A helical minibinder against phytoene synthase from Rhodobacterales

A tryptophan marked this site on phytoene synthase, a carotenoid biosynthesis enzyme, with arginines to one side and tyrosines and leucines to the other. The structures and binding outcomes described here were all predictions, with no experiment behind them.

Target sequence: MAEDSTAAQSEPDKTQPPVSALRYETPFELYKAMPHVARVTQHRPRETEDCLAYLMRLRASTTPEEAVTFTAYAALPKMAIWWGYECLRLAGDDMTAADRHLMELVATWTTYSDTENRYRAMQAALYAPVSSPATHLALAVGWSGGGIAPNDPQPVPSHRAPRAINSAVLSCLANTDLQGRSVRLARFIDTAASLFRVY

Starting binder, 85 residues: DERIRNALLELIYDAEDPVAMLKFLKWLLKNNSGEEVKENFKEAKKRLAKEVEKAEEEFDKLVEKVDGPDELIEKFEKYLKEFKS

Folding the sequences together gives this model.
Amino acid sequence: MAEDSTAAQSEPDKTQPPVSALRYETPFELYKAMPHVARVTQHRPRETEDCLAYLMRLRASTTPEEAVTFTAYAALPKMAIWWGYECLRLAGDDMTAADRHLMELVATWTTYSDTENRYRAMQAALYAPVSSPATHLALAVGWSGGGIAPNDPQPVPSHRAPRAINSAVLSCLANTDLQGRSVRLARFIDTAASLFRVY
Amino acid sequence: DERIRNALLELIYDAEDPVAMLKFLKWLLKNNSGEEVKENFKEAKKRLAKEVEKAEEEFDKLVEKVDGPDELIEKFEKYLKEFKS
């Protein structure tokens, strides 16, 4: 890895290029390792295609909403949830007080990703009286870690959080007319591209 | 058929989520007391049961259309049994 100058005592700062936000180096590896994404999509990555290239090819395809699904599975859980949070914010739909509270819990977890904050988000989602994109995102937080409950030795399957993130973001596309969907999708894909940029 | 097989797999995955949620809800109830916690648990369980019922209906419709793989049917029935226990 490239190092900063000799004066910088080697501590990274928040302006440093991000480390990879990806579960796998390539989309081909992702589809092989997590067949769940293949079950809900029709397009397939080429063996040597990188994530940004595949994202752009999906954007130009006959089913560009697959770019949302791909992003949800391709990004590391914390980054995928941050991306989902931004998508919901960018969609700008009216939120109930319960939805705003869920979004606050999601944001808190992305900042302080400990077990207490994870379960707090999951509990709030499960107790919410109405299912919404925010509830799905908070469930994804709950599924982005160890077990479903404290002292549960069984880890949460890795596909569960991406599926919830995908559901949340796709719901935002469905929550507007056809003209609005095109605008929202473009914004979601632009945000996703920032995750896949390699430095 | 590959399309029906994929639809069955999606319903199986849909059944996994309510089972996982119920497991966490049971933990919450064991570790919290009070009427608000009990009422929240009751209402959340009702919503999860509706999701499972919808999945059962869709699964039954798909199974009627095909001689599907017995393994997928067994897996779905396992999750229904886990939810009801």

The binder's first helix made most of the contacts. Its E16 and D17 paired with the target's R160 and R163, its M21 lay against the tryptophan, W143, and its F24 sat among hydrophobic groups nearby. Each variant was made from the incumbent, the leading design at that point, and compared with it. All mutations were in the binder.

The first variant, K23E with V37K, was predicted to hurt binding badly. No reliable complex emerged. Binder K23 had formed a salt bridge with target D152, so glutamate would have set like charges together, while V37 had only grazed target Y127. The charge reversal seemed the likelier cause, though it was not tested alone.

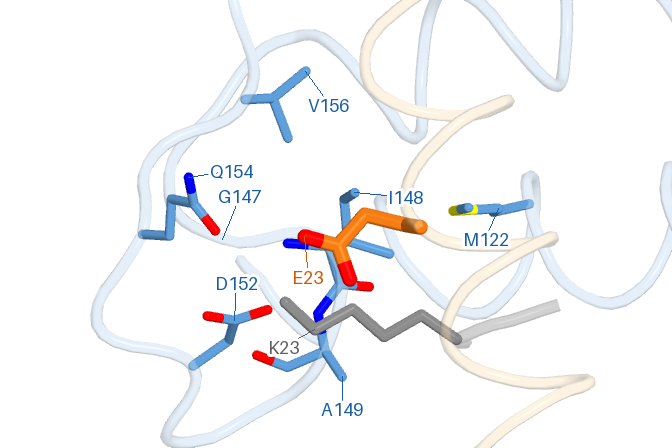
K23E, overlaid on the earlier pose near target I148, D152 and Q154, with the old side chain gray, the new one orange and target residues blue. Dashes in these pictures mark polar contacts in a single prediction; some don't hold up in repeat predictions, and the text doesn't count them.

Given L28R and N40G, the model expected greatly diminished binding. It could not place the binder with confidence. L28 had rested against target Q123 and Y127, and N40, from the second helix, against Y127. Arginine brought charge to an uncharged patch, and glycine removed a side chain and tends to loosen helices, so either could have been responsible.

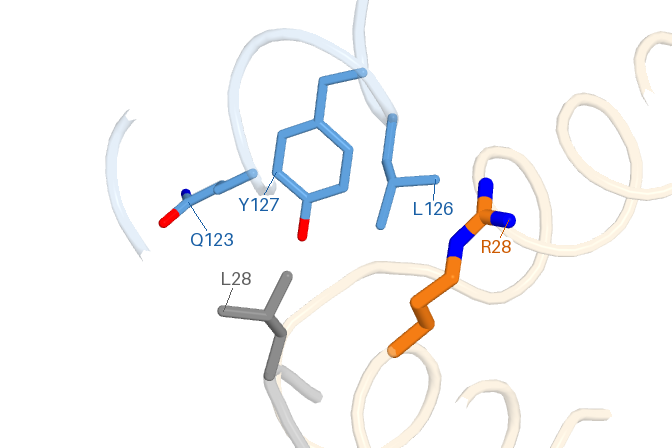
L28R, overlaid on the earlier pose beside target Q123, L126 and Y127.

Predicted binding after A20V and A44E deteriorated sharply. A20 had touched target I148, and A44 had lain just within reach of target L126 and Y127. The variant's placement was uncertain, but a branched valine may have crowded the first spot, or a carboxylate may have suited the second poorly.

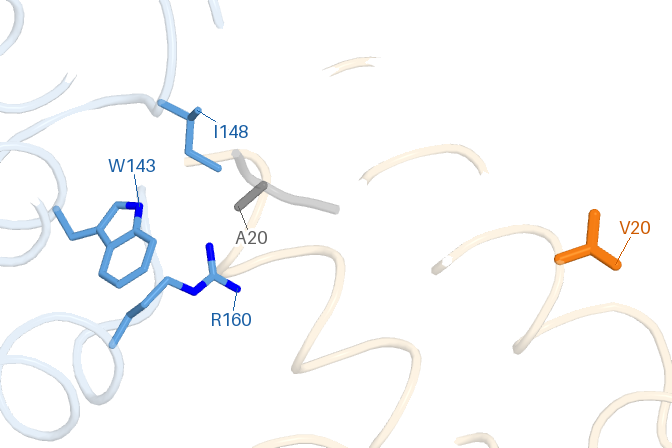
A20V, overlaid on the earlier pose among target W143, I148 and R160.

Against the incumbent, the variant with L9F and F24L lost heavily on predicted affinity. It yielded no dependable pose. L9 had leaned on target R39, and F24 had nestled among target Y119, M122, Q123, L126, I148 and A149. Leucine probably filled that pocket less well than a ring, although extra bulk at position 9 could also have contributed.

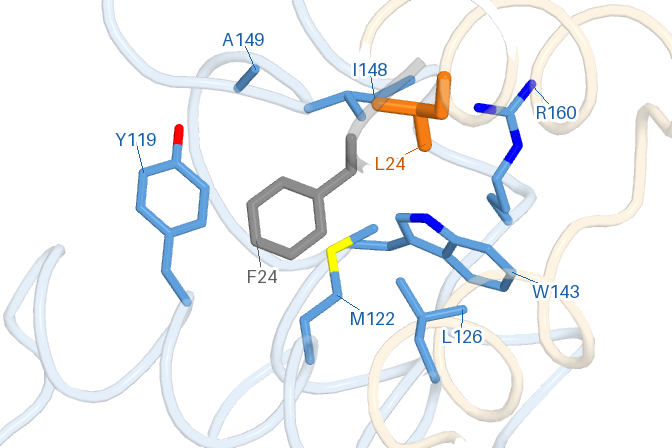
F24L, overlaid on the earlier pose among target Y119, M122, L126 and I148.

There was reason to expect that D17N with R47A made binding much weaker. The model found no convincing arrangement. D17 had formed salt bridges with target R160 and R163, while R47 had hydrogen-bonded to the backbone of target L126 and A128 and touched P129. An amide could not supply the former's charge, nor alanine the latter's hydrogen bonds.

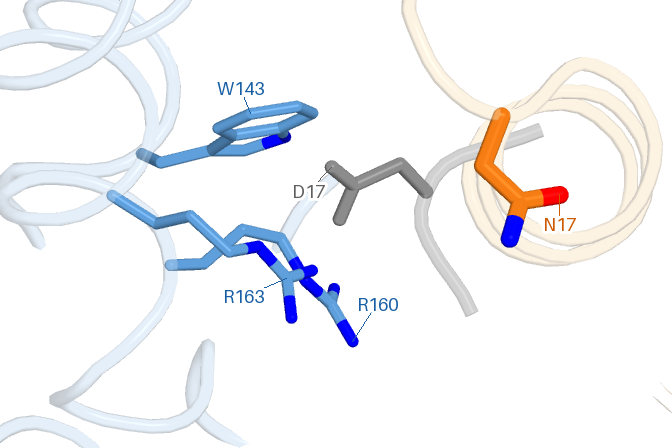
D17N, overlaid on the earlier pose near target W143, R160 and R163.

Next came D17S with A44K, which was also predicted to hurt binding badly. Its docking was too uncertain to interpret. Serine again removed the charge facing the target's arginines, and lysine put a long, charged chain near target L126 and Y127. The result fitted a need for an acid at 17, a small residue at 44, or both.

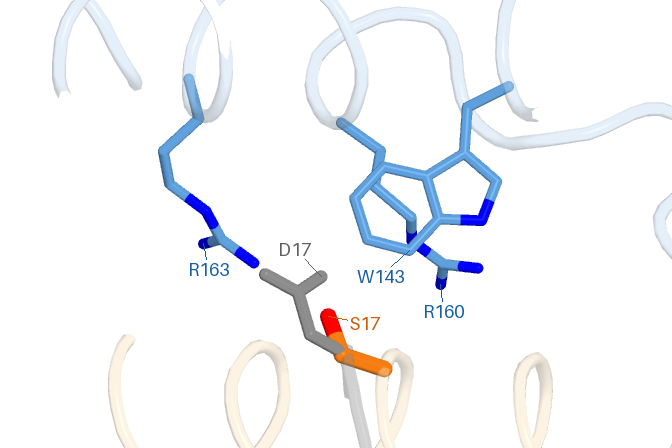
D17S beside target W143, R160 and R163.

With D14W and R47S, the model expected binding to be much reduced. No trustworthy complex resulted. D14 had only brushed target R163, but tryptophan exchanged a complementary charge for considerable bulk. Serine was presumably too short to reach the target backbone as R47 had.

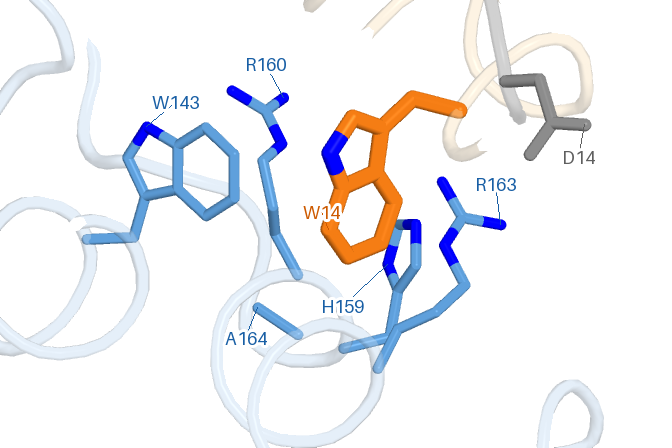
D14W near target H159, R160 and R163.

Modelled binding after I12K and D17E improved greatly, and this variant became the incumbent. Position 12 made no lasting target contact as either residue. E17 kept the salt bridge with target R163 and still lay against R160, but gave up the salt bridge to R160 and the contact with W143.

The surroundings shifted too. Binder E10 gained a salt bridge with target R163, and A20 met target W143. Binder Y13 settled against target H159, losing its packing against R39 and a backbone hydrogen bond with R163. The longer acid may have let the helix seat better, but the lysine's share could not be separated out.

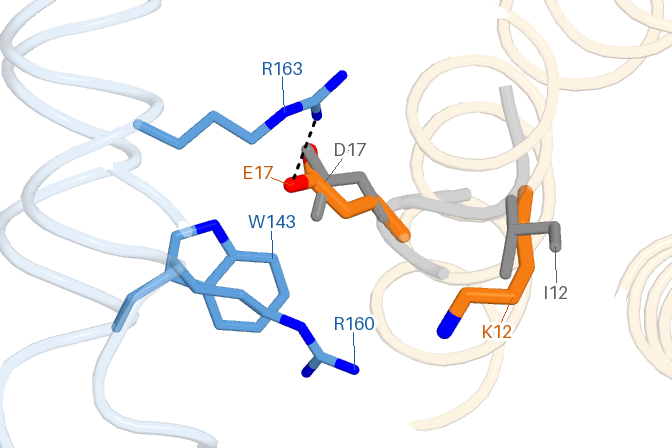
D17E and I12K, with target W143, R160 and R163.

The variant with A20L and L28I lost to the new incumbent on predicted affinity. L20 kept alanine's contact with target W143 and added I148, whereas I28 held target Q123 but no longer reached Y127. Losing the tyrosine may have outweighed the added contact, or leucine may have been too large at 20, as valine perhaps was.

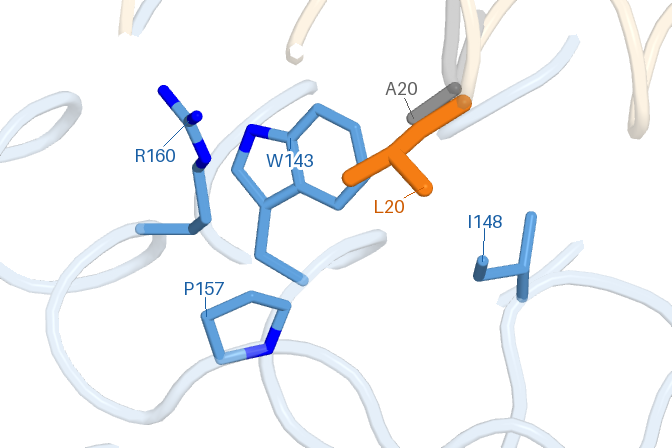
A20L among target W143, I148 and R160.

D1M with P69G was expected to leave binding about the same, and the incumbent stayed. Both positions lay in binder loops and made no persistent target contact before or after. A contact between binder W27 and target Y119 disappeared at no evident cost.

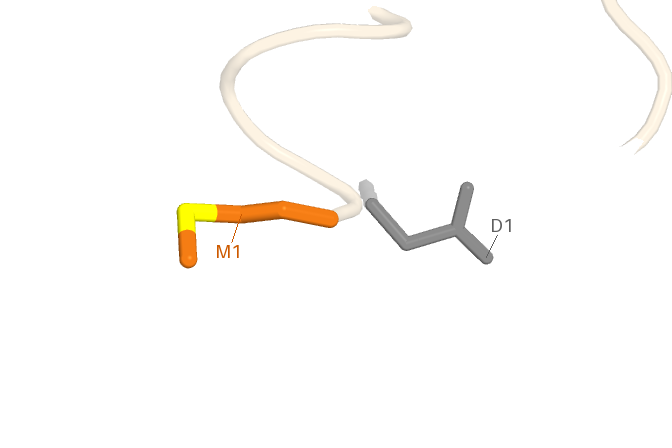
D1M, with no target residue close enough to be drawn.

The pairing of N6D and K23R was predicted to hurt binding. D6 touched target R39 as asparagine had, without gaining a salt bridge. R23 only skimmed target D152 and Q154, losing the lysine's salt bridge, and binder A20 came away from target W143. Positive charge alone was apparently not enough at 23, perhaps because the broader guanidinium group fitted differently.

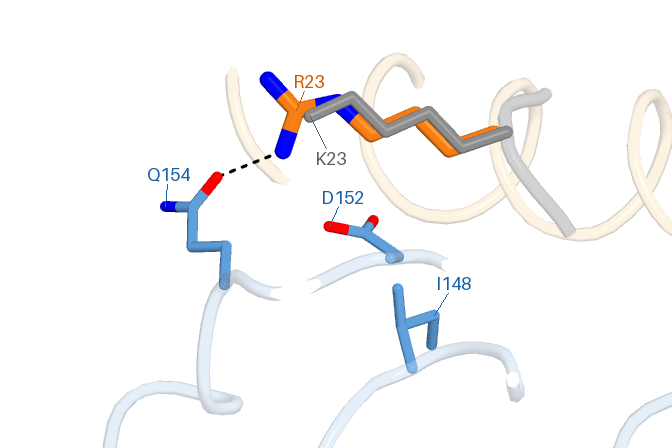
K23R near target I148, D152 and Q154.

Given E16D and K23I, the model expected far poorer binding. The shorter D16 scarcely reached target R160, with which glutamate had formed a salt bridge. I23 lay against target I148 but could not pair with D152, and binder W27 left target Y119. The new hydrophobic contact apparently did not make up for the lost charge pairs.

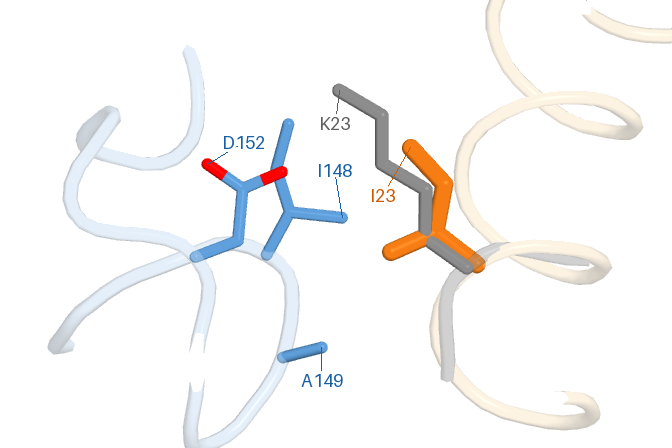
K23I near target I148, A149 and D152.

Predicted binding after N6A and L9I improved, and both mutations were carried into the incumbent. Both positions rested against target R39 before and after, and binder W27 lost its contact with target Y119, so the contacts did not explain the gain. Alanine favors a helix more than asparagine does, which may have helped, but neither mutation was tried alone.

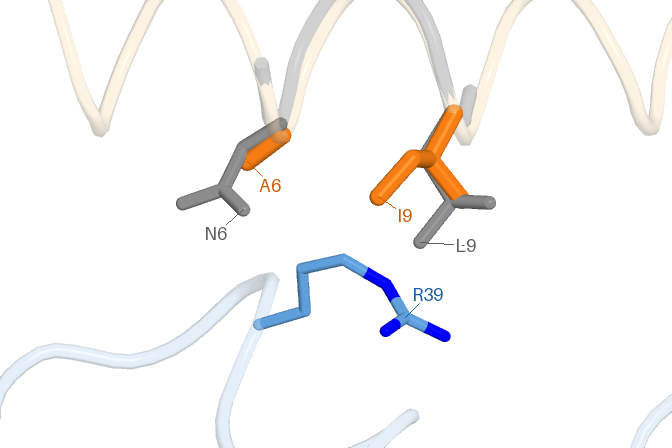
N6A and L9I beside target R39.

Against that incumbent, the variant with L29F and E43K lost by a wide margin on predicted affinity. The model could not settle on a complex. Neither L29 nor E43 had consistently touched the target, so lost contacts offered no explanation. A larger ring or a reversed charge might have disturbed the binder's own fold.

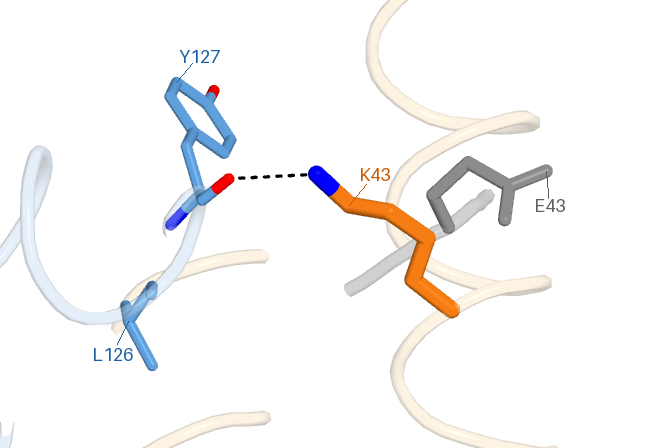
E43K, with target L126 and Y127.

There was reason to expect much weaker binding from M21L with K23I. This variant also lacked a credible pose. M21 had sat against target L126, L139 and W143, and leucine preserved its hydrophobic character. Isoleucine at 23 again removed the partner for target D152, making it the stronger suspect.

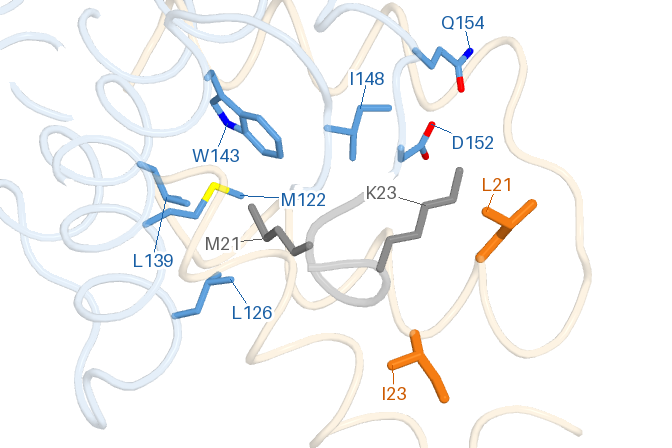
M21L and K23I, overlaid on the earlier pose near target L126, L139, W143 and D152.

Then came Y13H with E16L, predicted to hurt binding severely. Y13 had hydrogen-bonded to target H36 and R39 and lain against H36, H159 and R163, whereas histidine only grazed H159 and R160. L16 could not keep the salt bridge to target R160. Binder A6 and I9 also lost target R39, and E10 lost V40, suggesting that this end of the helix had lifted away.

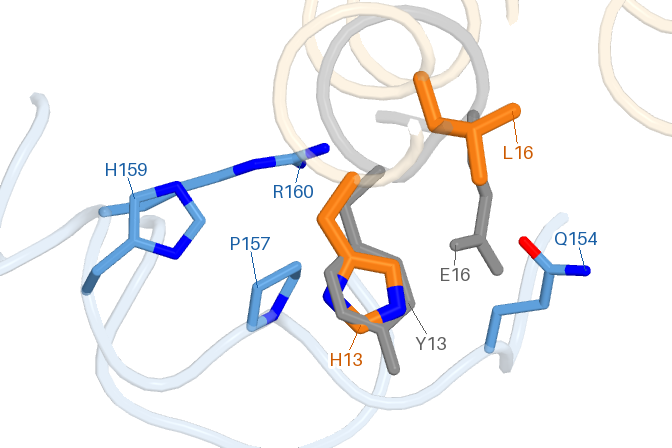
Y13H and E16L near target H159 and R160, with the old binder overlaid on the new pose.

Given M21L and E43K, the model expected essentially unaltered binding, and neither was adopted. L21 kept methionine's contacts with target L126, L139 and W143, position 43 stayed clear of the target, and binder F24 gained a contact with target I148. Since this pair was tolerated, L29F and K23I became the likelier causes of the earlier losses in which each had accompanied one of these mutations.

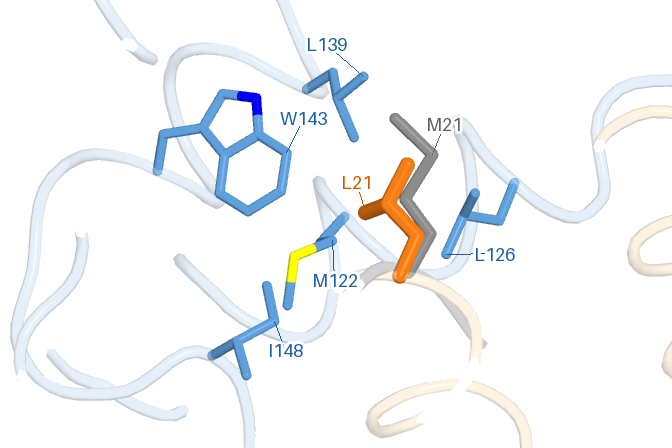
M21L among target L126, L139 and W143.

Modelled binding after E16D and R47S deteriorated steeply. No well-defined complex remained. E16 had paired with target R160, and R47 had hydrogen-bonded to the backbone of target L126, Y127 and A128. Both replacements were shorter and probably fell short of those partners, though their effects could not be separated.

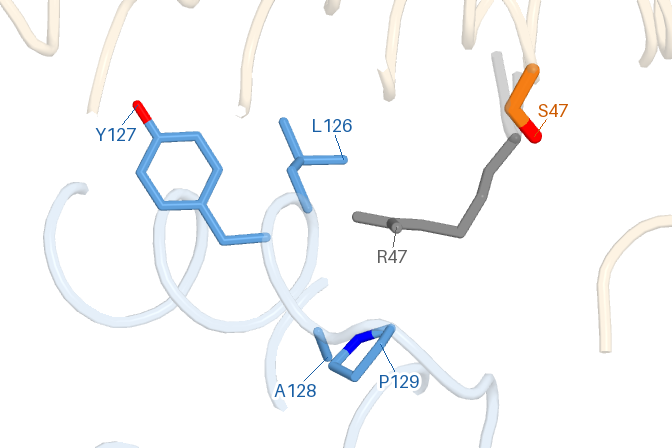
R47S, overlaid on the earlier pose beside target L126, Y127, A128 and P129.

The best design overall carried N6A, L9I, I12K and D17E. It was predicted to bind far better than the starting binder, and its interface was modelled with confidence.

Final sequence: DERIRAALIELKYDAEEPVAMLKFLKWLLKNNSGEEVKENFKEAKKRLAKEVEKAEEEFDKLVEKVDGPDELIEKFEKYLKEFKS

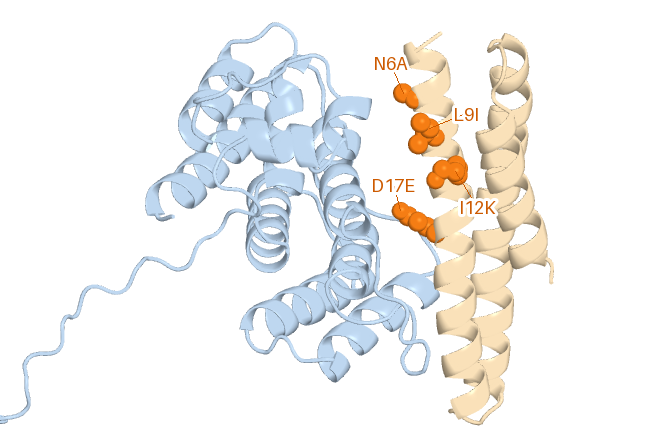
The final complex, with the target pale blue, the binder pale orange and side chains that differ from the start as orange spheres.

For this target, the predictions favored a helix presenting acids to the arginines: binder E10 to R39 and R163, D14 and E17 to R163, and E16 to R160. They also favored tyrosine at 13 for hydrogen bonds to target H36 and R39, alanine and isoleucine at 6 and 9 against R39, and lysine at 23 for D152.

In the hydrophobic region, the preferred binder had a small residue at 20 and methionine or leucine at 21 against target W143, and phenylalanine at 24 among Y119, M122 and L126. Its W27 met target P150 and N151, its L25, L28 and N40 covered Y127, and its R47 reached the backbone from L126 to A128.

The predictions argued against shortening or neutralizing the acids at 16 and 17, replacing K23, Y13 or R47, shrinking F24, enlarging positions 20 or 29, and placing charge at 28 or 44. Because every variant carried two mutations, each of these preferences remained an inference.